# Designing a minibinder against a DUF600 protein

A tryptophan stands out on one β-strand of the target, a DUF600 domain-containing protein from Pseudomonadota. Small glycines and serines share its strand, and an acidic loop and helix lie nearby. Together they form the site for an 81-residue minibinder.

Target sequence: MSIEQQVRILNSLTQIMHDSAAGNYDEMCCEFEYEAYDGGWSVGSKYSFILGGVTVSELLDDPEDNASDFVHELHELMKSHTGGDWKKFVLSIDPNGKANTKFIY

Starting binder: MRVEVKLKSEESAFNIVYKVAEKLGFKLEFLEEDENYRWFIVAYKPNDPGKRLFIEVYKDGDSWRVKIEGENYEEILKVVR

In silico complex, binder last:
Amino acid sequence: MSIEQQVRILNSLTQIMHDSAAGNYDEMCCEFEYEAYDGGWSVGSKYSFILGGVTVSELLDDPEDNASDFVHELHELMKSHTGGDWKKFVLSIDPNGKANTKFIY
Amino acid sequence: MRVEVKLKSEESAFNIVYKVAEKLGFKLEFLEEDENYRWFIVAYKPNDPGKRLFIEVYKDGDSWRVKIEGENYEEILKVVR
């Protein structure tokens, strides 16, 4: 159950990243930084993609502001299952189209 | 680079904006407010006009949001904590 929810969240984030490059990339990467505190939470994001050997740094194309909610949801889901409290989450797509995740505590 | 903050009140949201301005030395210009409680704010430095932040403050359901785009990512994250 929780694995399926994690996959859904990761796919949603990947779709936002894909759309942010208009589907034109060889690889892409977004670093998310998460912090929770009394009365709220914050998400920082740094997004880039590579096309034709050129690295392009962009803002996520996220007009509904959904990415931060997905990151928050993922954080809460993982915290409830492992007790861990990661501060950074890196989501990338390599040249073979493989999604990779890295959590930094 | 983008920093998004979700908060419970309008007061808390604007306190973030004022704290960022004070701590990082920005002046604020309020450009517009729309009918859905959404404010657009430019943070700038008179002595360094290339340094700008684009800030939105808006209500999202029962919560409030601040969205900050521009430079100073690491410093902004420290301020909003």

The binder's first strand pairs with the target's, making backbone hydrogen bonds from Arg2, Glu4 and Lys6 to target Ser45, Val43 and Trp41, respectively. All structures here are computed, and every verdict on binding comes from a predicted score, with nothing measured. Each mutant is built on and compared with the reference, the best design so far.

Mutant 1. R2V changes a first-strand arginine that rests against target Leu59 and hydrogen bonds to the backbone of Leu60. Predicted affinity decreases. Valine keeps the strand pairing and the Leu59 contact, but its side chain cannot donate a hydrogen bond, so the lost link to Leu60 is the likely cost.

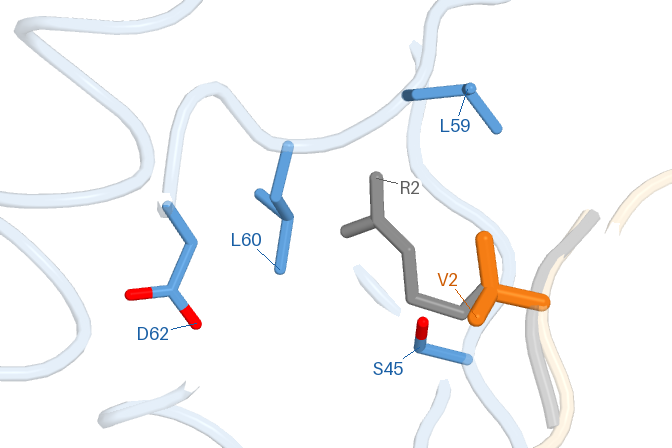
R2V beside target Ser45, Leu59, Leu60 and Asp62, with the old side chain gray, the new one orange and target residues blue. Throughout, dashed lines are the polar contacts of just the one model drawn; the text goes by what most predictions agree on, which may be fewer bonds.

Mutant 2. K8Y replaces a loop lysine, just beyond the binder's first strand, that touches target Gly39. The score is essentially unchanged, and the reference stays. Tyrosine only grazes Gly39, which has no side chain to offer an aromatic ring.

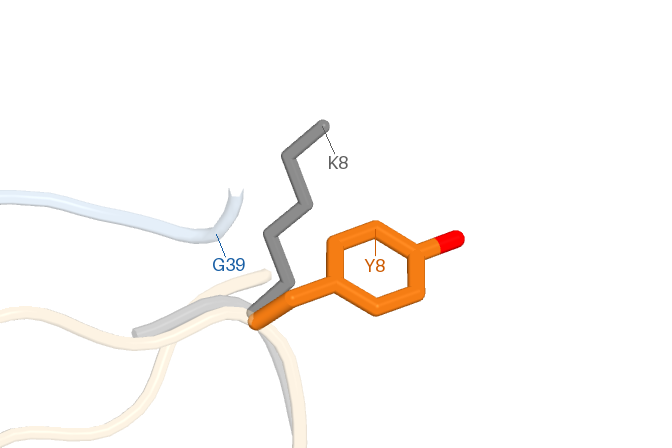
K8Y next to target Gly39.

Mutant 3. E69D shortens an acidic side chain that lies on the binder's fifth strand, against target Leu59. The substitution is predicted to improve binding and joins the reference. Aspartate has the same charge and still meets Leu59, so the contacts do not explain the gain.

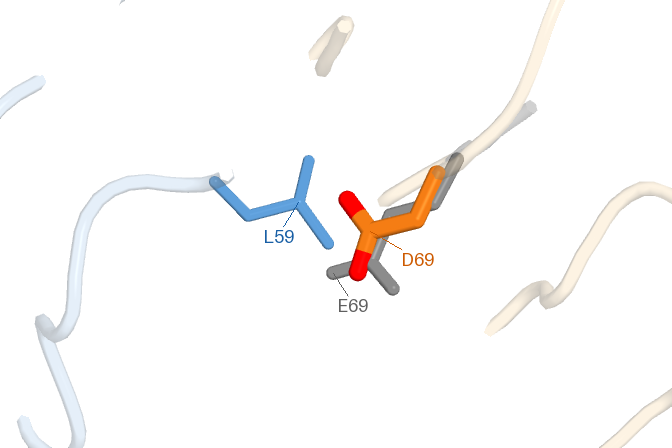
E69D next to target Leu59.

Mutant 4. Y73S alters the binder's second helix, where tyrosine covers target Gly44, Ser45 and Lys46 and hydrogen bonds to the backbone at Gly44 and Ser45. This mutant is inferior by the score. Serine makes no lasting contact, although binder Leu77 now reaches Gly44. Glycine leaves the face of a strand exposed, and a broad ring probably covers that space as serine cannot.

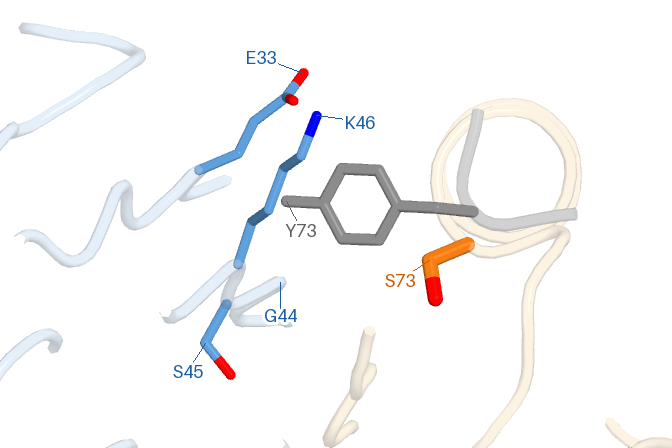
Y73S with target Glu33, Gly44, Ser45 and Lys46.

Mutant 5. Y58W enlarges a fourth-strand aromatic residue that hydrogen bonds to target Asp65. Predicted affinity increases, and Trp58 is carried forward alongside E69D. The tryptophan lies against Asp65 without that hydrogen bond, suggesting that a wider ring surface is worth more here than the tyrosine hydroxyl.

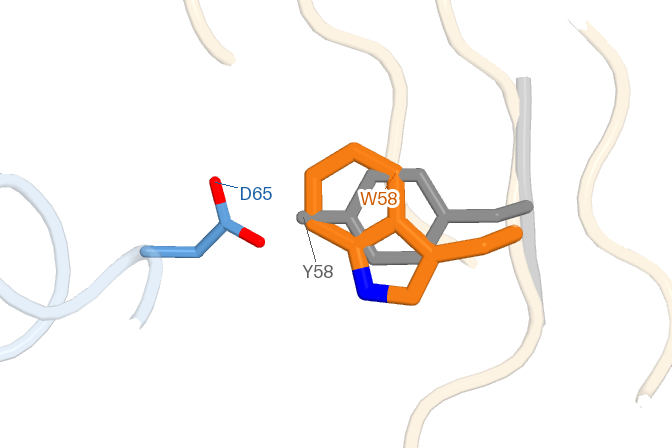
Y58W beside target Asp65.

Mutant 6. E4F and D69L make two binder acids hydrophobic. Glu4 hydrogen bonds to target Ser68 and sits near the like charges of Asp62 and Asp65, while binder Asp69 touches target Leu59. The pair is predicted to impair binding severely. Phe4 rests on Asp65 and Ser68, and Leu69 still meets Leu59, but binder Arg38 loses its salt bridge to Asp65 and binder Arg65 its hydrogen bond to Ser68. A disturbed polar network may be responsible, though neither substitution can be singled out.

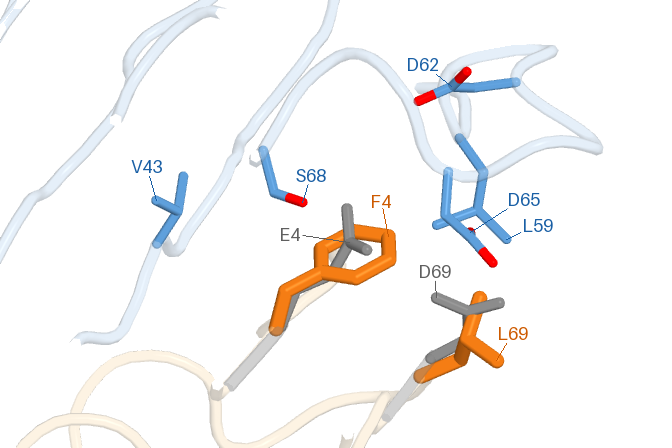
E4F and D69L with target Val43, Leu59, Asp62, Asp65 and Ser68.

Mutant 7. R65S trims a fifth-strand arginine that hydrogen bonds to target Ser68 and forms a salt bridge with target Asp69. Predicted affinity holds about level, and the arginine is retained. Serine has no stable contact, but binder Lys6 takes up a salt bridge to the same aspartate, which may compensate.

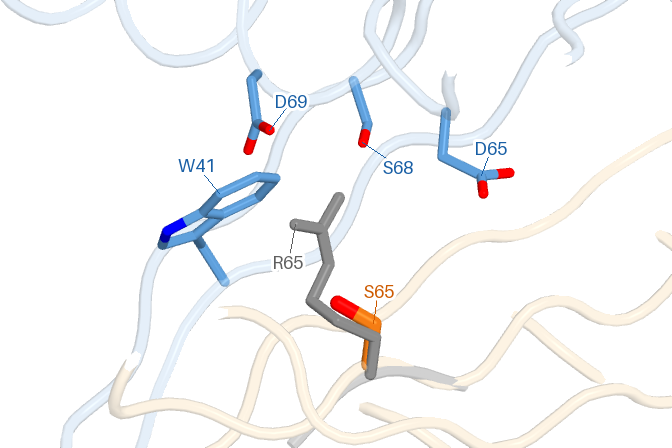
R65S with target Trp41, Asp65, Ser68 and Asp69.

Mutant 8. K6F changes the first-strand lysine lying against target Trp41, and E74R reverses a second-helix charge near target Glu33. The mutant scores much like the reference and is not adopted. Phe6 preserves both the backbone pairing and the packing with Trp41. Arg74 forms a salt bridge with Glu33 but also approaches target Lys88, so attraction and repulsion may cancel.

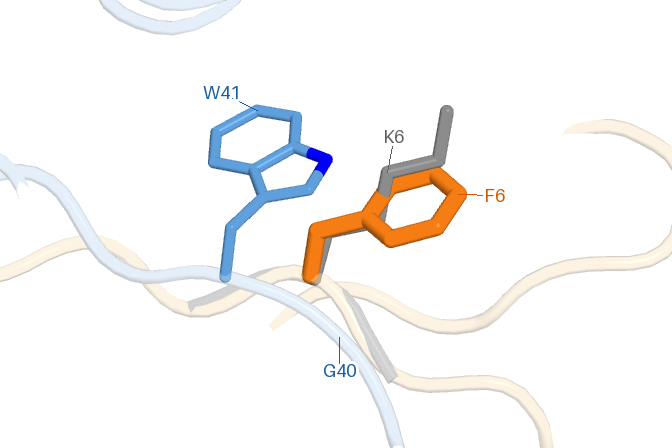
K6F beside target Gly40 and Trp41.

Mutant 9. K8P puts proline in place of the binder's loop lysine at target Gly39. There is no appreciable change in predicted binding, so Lys8 stays. Proline also touches Gly39, and together with the tyrosine result this suggests that the position depends little on charge or shape.

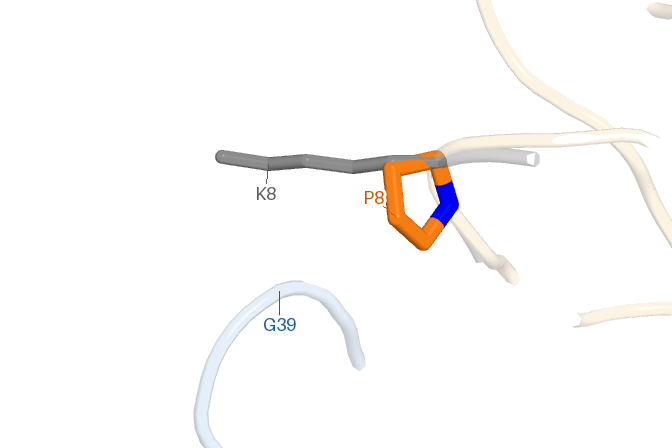
K8P next to target Gly39.

Mutant 10. R2K swaps the arginine that reaches target Leu59 and Leu60 for another positive residue, while E74A removes the binder's acid near target Glu33. Predicted affinity decreases sharply. Lys2 retains only the backbone pairing with target Ser45, Ala74 makes no steady contact, and binder Tyr73 loses a hydrogen bond to Glu33. As with valine, the missing Leu60 bond is a plausible cause, but E74A may share the cost.

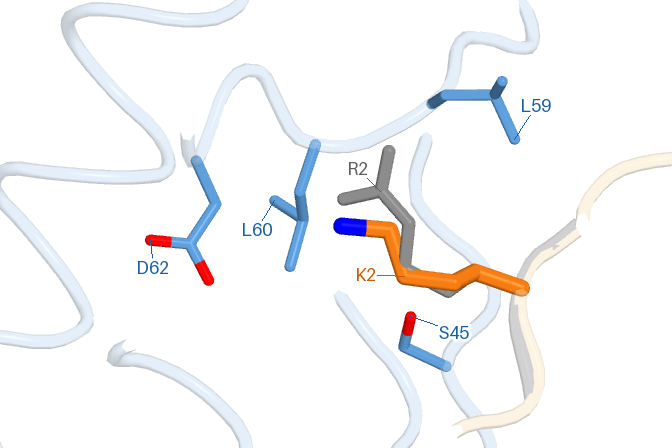
R2K with target Ser45, Leu59, Leu60 and Asp62.

Mutant 11. L7P replaces the leucine that ends the binder's first strand and leans on target Tyr37. By the score, the result is inferior. Proline leaves Tyr37 and merely brushes target Gly39, and binder Arg81 loses a salt bridge to target Glu33. New polar contacts from binder Lys6 and Arg65 do not make up the difference. Besides giving up packing, proline lacks a backbone NH and may distort the strand.

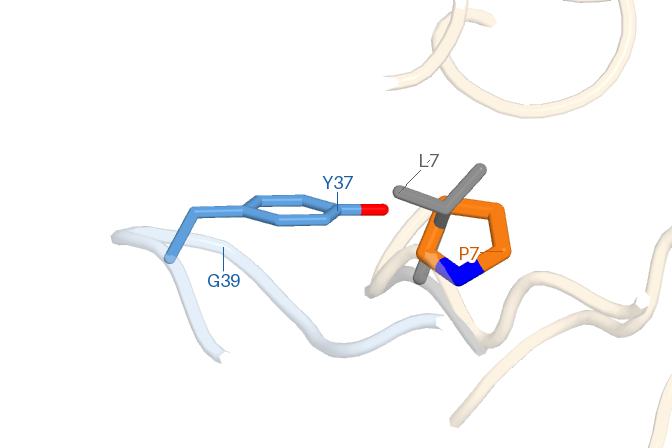
L7P with target Tyr37 and Gly39.

Mutant 12. V3I enlarges a first-strand valine in faint contact with target Val43 and Gly44, and V80A shrinks a second-helix valine that skims target Tyr37 and Ser42. Together they are predicted to impair binding greatly. Both new residues remain marginal contacts, while binder Tyr73 stops packing against target Ser45 and binder Arg81 loses its bridge to target Glu33. The direct contacts hardly explain so large an effect; altered packing within the binder is one possibility.

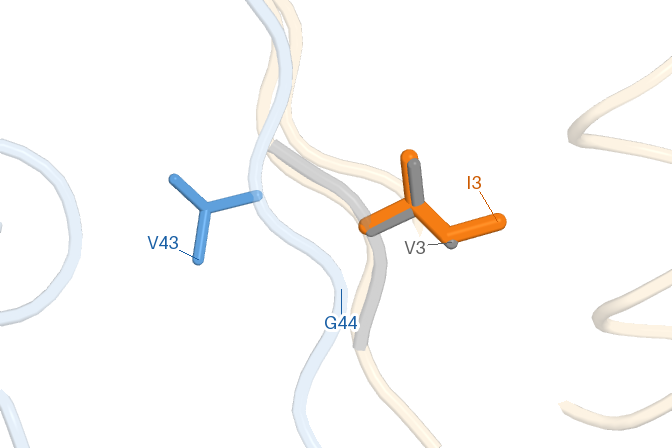
V3I beside target Val43 and Gly44.

Mutant 13. R2Q neutralizes the arginine at target Leu59 and Leu60, and L77S replaces a second-helix leucine resting on target Glu33. The mutant is far inferior by the score. Gln2 keeps Leu59 and adds a hydrogen bond to target Ser45, yet it too misses Leu60. Ser77 falls out of contact, and binder Arg65 and Tyr73 lose contacts as well. Losses at both substituted positions could contribute.

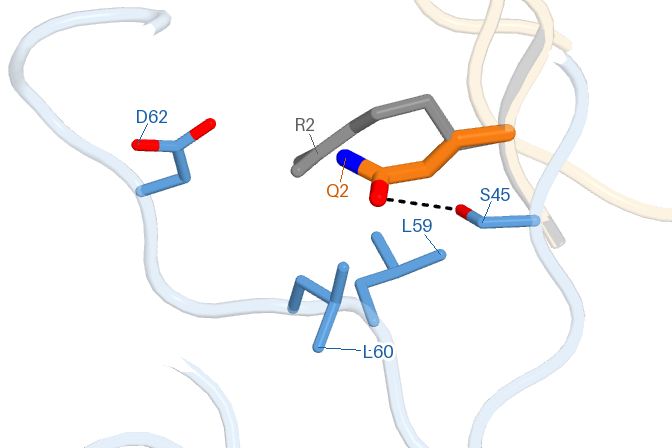
R2Q with target Ser45, Leu59, Leu60 and Asp62.

Mutant 14. E4L replaces the glutamate that hydrogen bonds to target Ser68 near Asp62 and Asp65, and K8Y again changes the lysine at target Gly39. Predicted affinity is about the same, and neither is kept. Tyr8 touches Gly39, while Leu4 maintains the strand pairing and lies against Ser68. Relief from charge repulsion may offset the lost hydrogen bond. A hydrophobic residue thus seems acceptable at position 4, pointing to phenylalanine's bulk or to D69L in mutant 6.

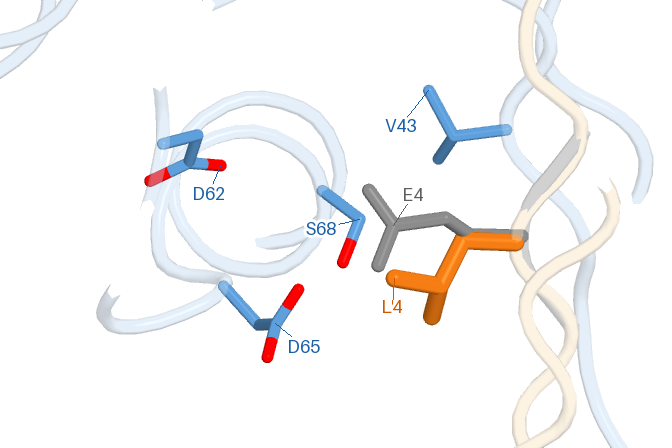
E4L with target Val43, Asp62, Asp65 and Ser68.

Mutant 15. Y37G removes a third-strand binder tyrosine with no regular target contact, and D60K reverses a fourth-strand charge close to target Asp69. The pair is superior by the score and enters the reference. Lys60 forms a salt bridge with that aspartate and hydrogen bonds to the backbone of target Asp65, while binder Arg65 trades its bond to target Ser68 for packing on Trp41. Gly37 stays out of contact. Turning repulsion into attraction is the likeliest explanation, although D60K is not tested alone.

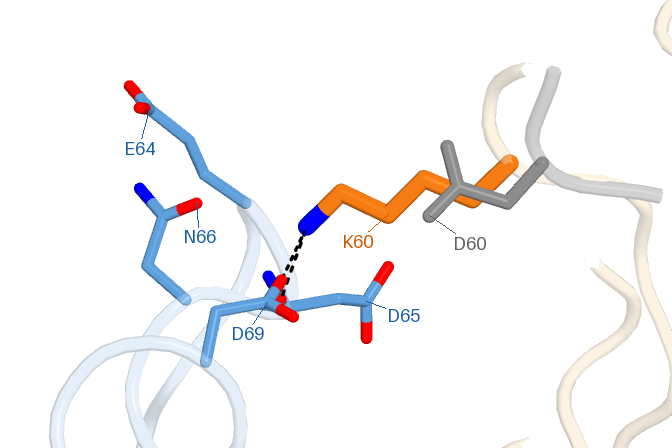
D60K with target Glu64, Asp65, Asn66 and Asp69.

Mutant 16. K6D and R65H replace two positive binder residues that lie against target Trp41, the arginine also bridging to target Asp69. The score shows little difference, leaving the reference in place. Both new residues still touch Trp41, and Asp6 keeps the backbone pairing. His65 gives up the salt bridge but hydrogen bonds to target Ser68, perhaps an even exchange.

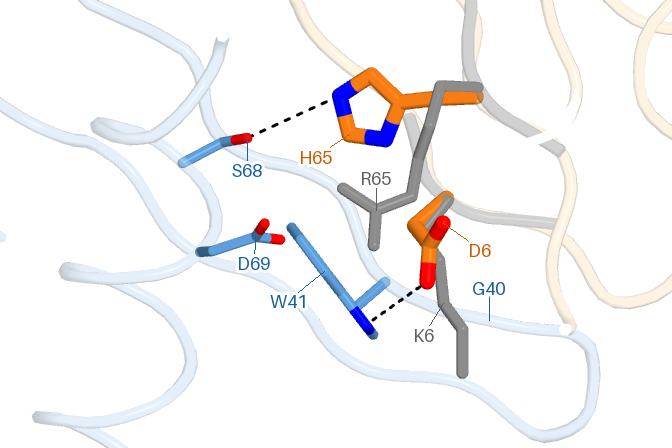
K6D and R65H with target Gly40, Trp41, Ser68 and Asp69.

The best design overall is mutant 15, carrying Y37G, Y58W, D60K and E69D. It is far superior to the start by the score, and its interface is predicted with confidence.

Final binder: MRVEVKLKSEESAFNIVYKVAEKLGFKLEFLEEDENGRWFIVAYKPNDPGKRLFIEVWKKGDSWRVKIDGENYEEILKVVR

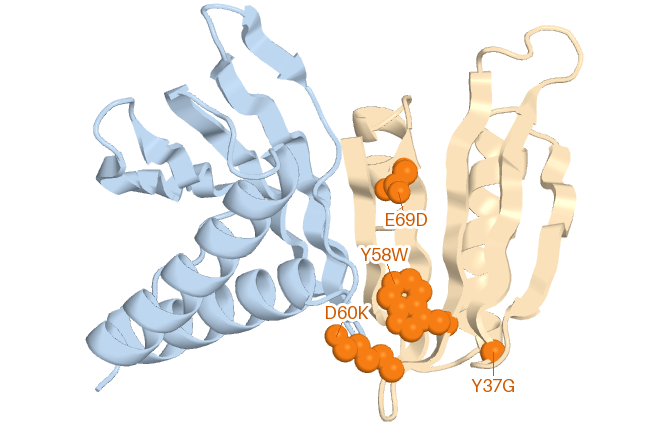
The final complex, with the target pale blue, the binder pale orange and side chains that differ from the start as orange spheres.

The predictions favor a binder whose first strand pairs with target Trp41, Val43 and Ser45. Along with that pairing, they favor arginine at binder position 2, reaching the backbone of target Leu60, and tyrosine at 73, covering target Gly44. The target's acidic Asp65 and Asp69 are met by tryptophan at binder position 58 and by positive side chains, including Arg38, Lys60 and Lys67. At binder position 69, beside target Leu59, aspartate is preferred to glutamate.

Binder positions 6, 8 and 65 appear permissive, and position 4 accepts glutamate or leucine. The predictions argue against replacing Arg2, shrinking Tyr73 or putting proline at 7. On the less certain evidence of paired substitutions, they also favor keeping binder Val3, Leu77 and Val80, and avoiding phenylalanine at 4 together with leucine at 69.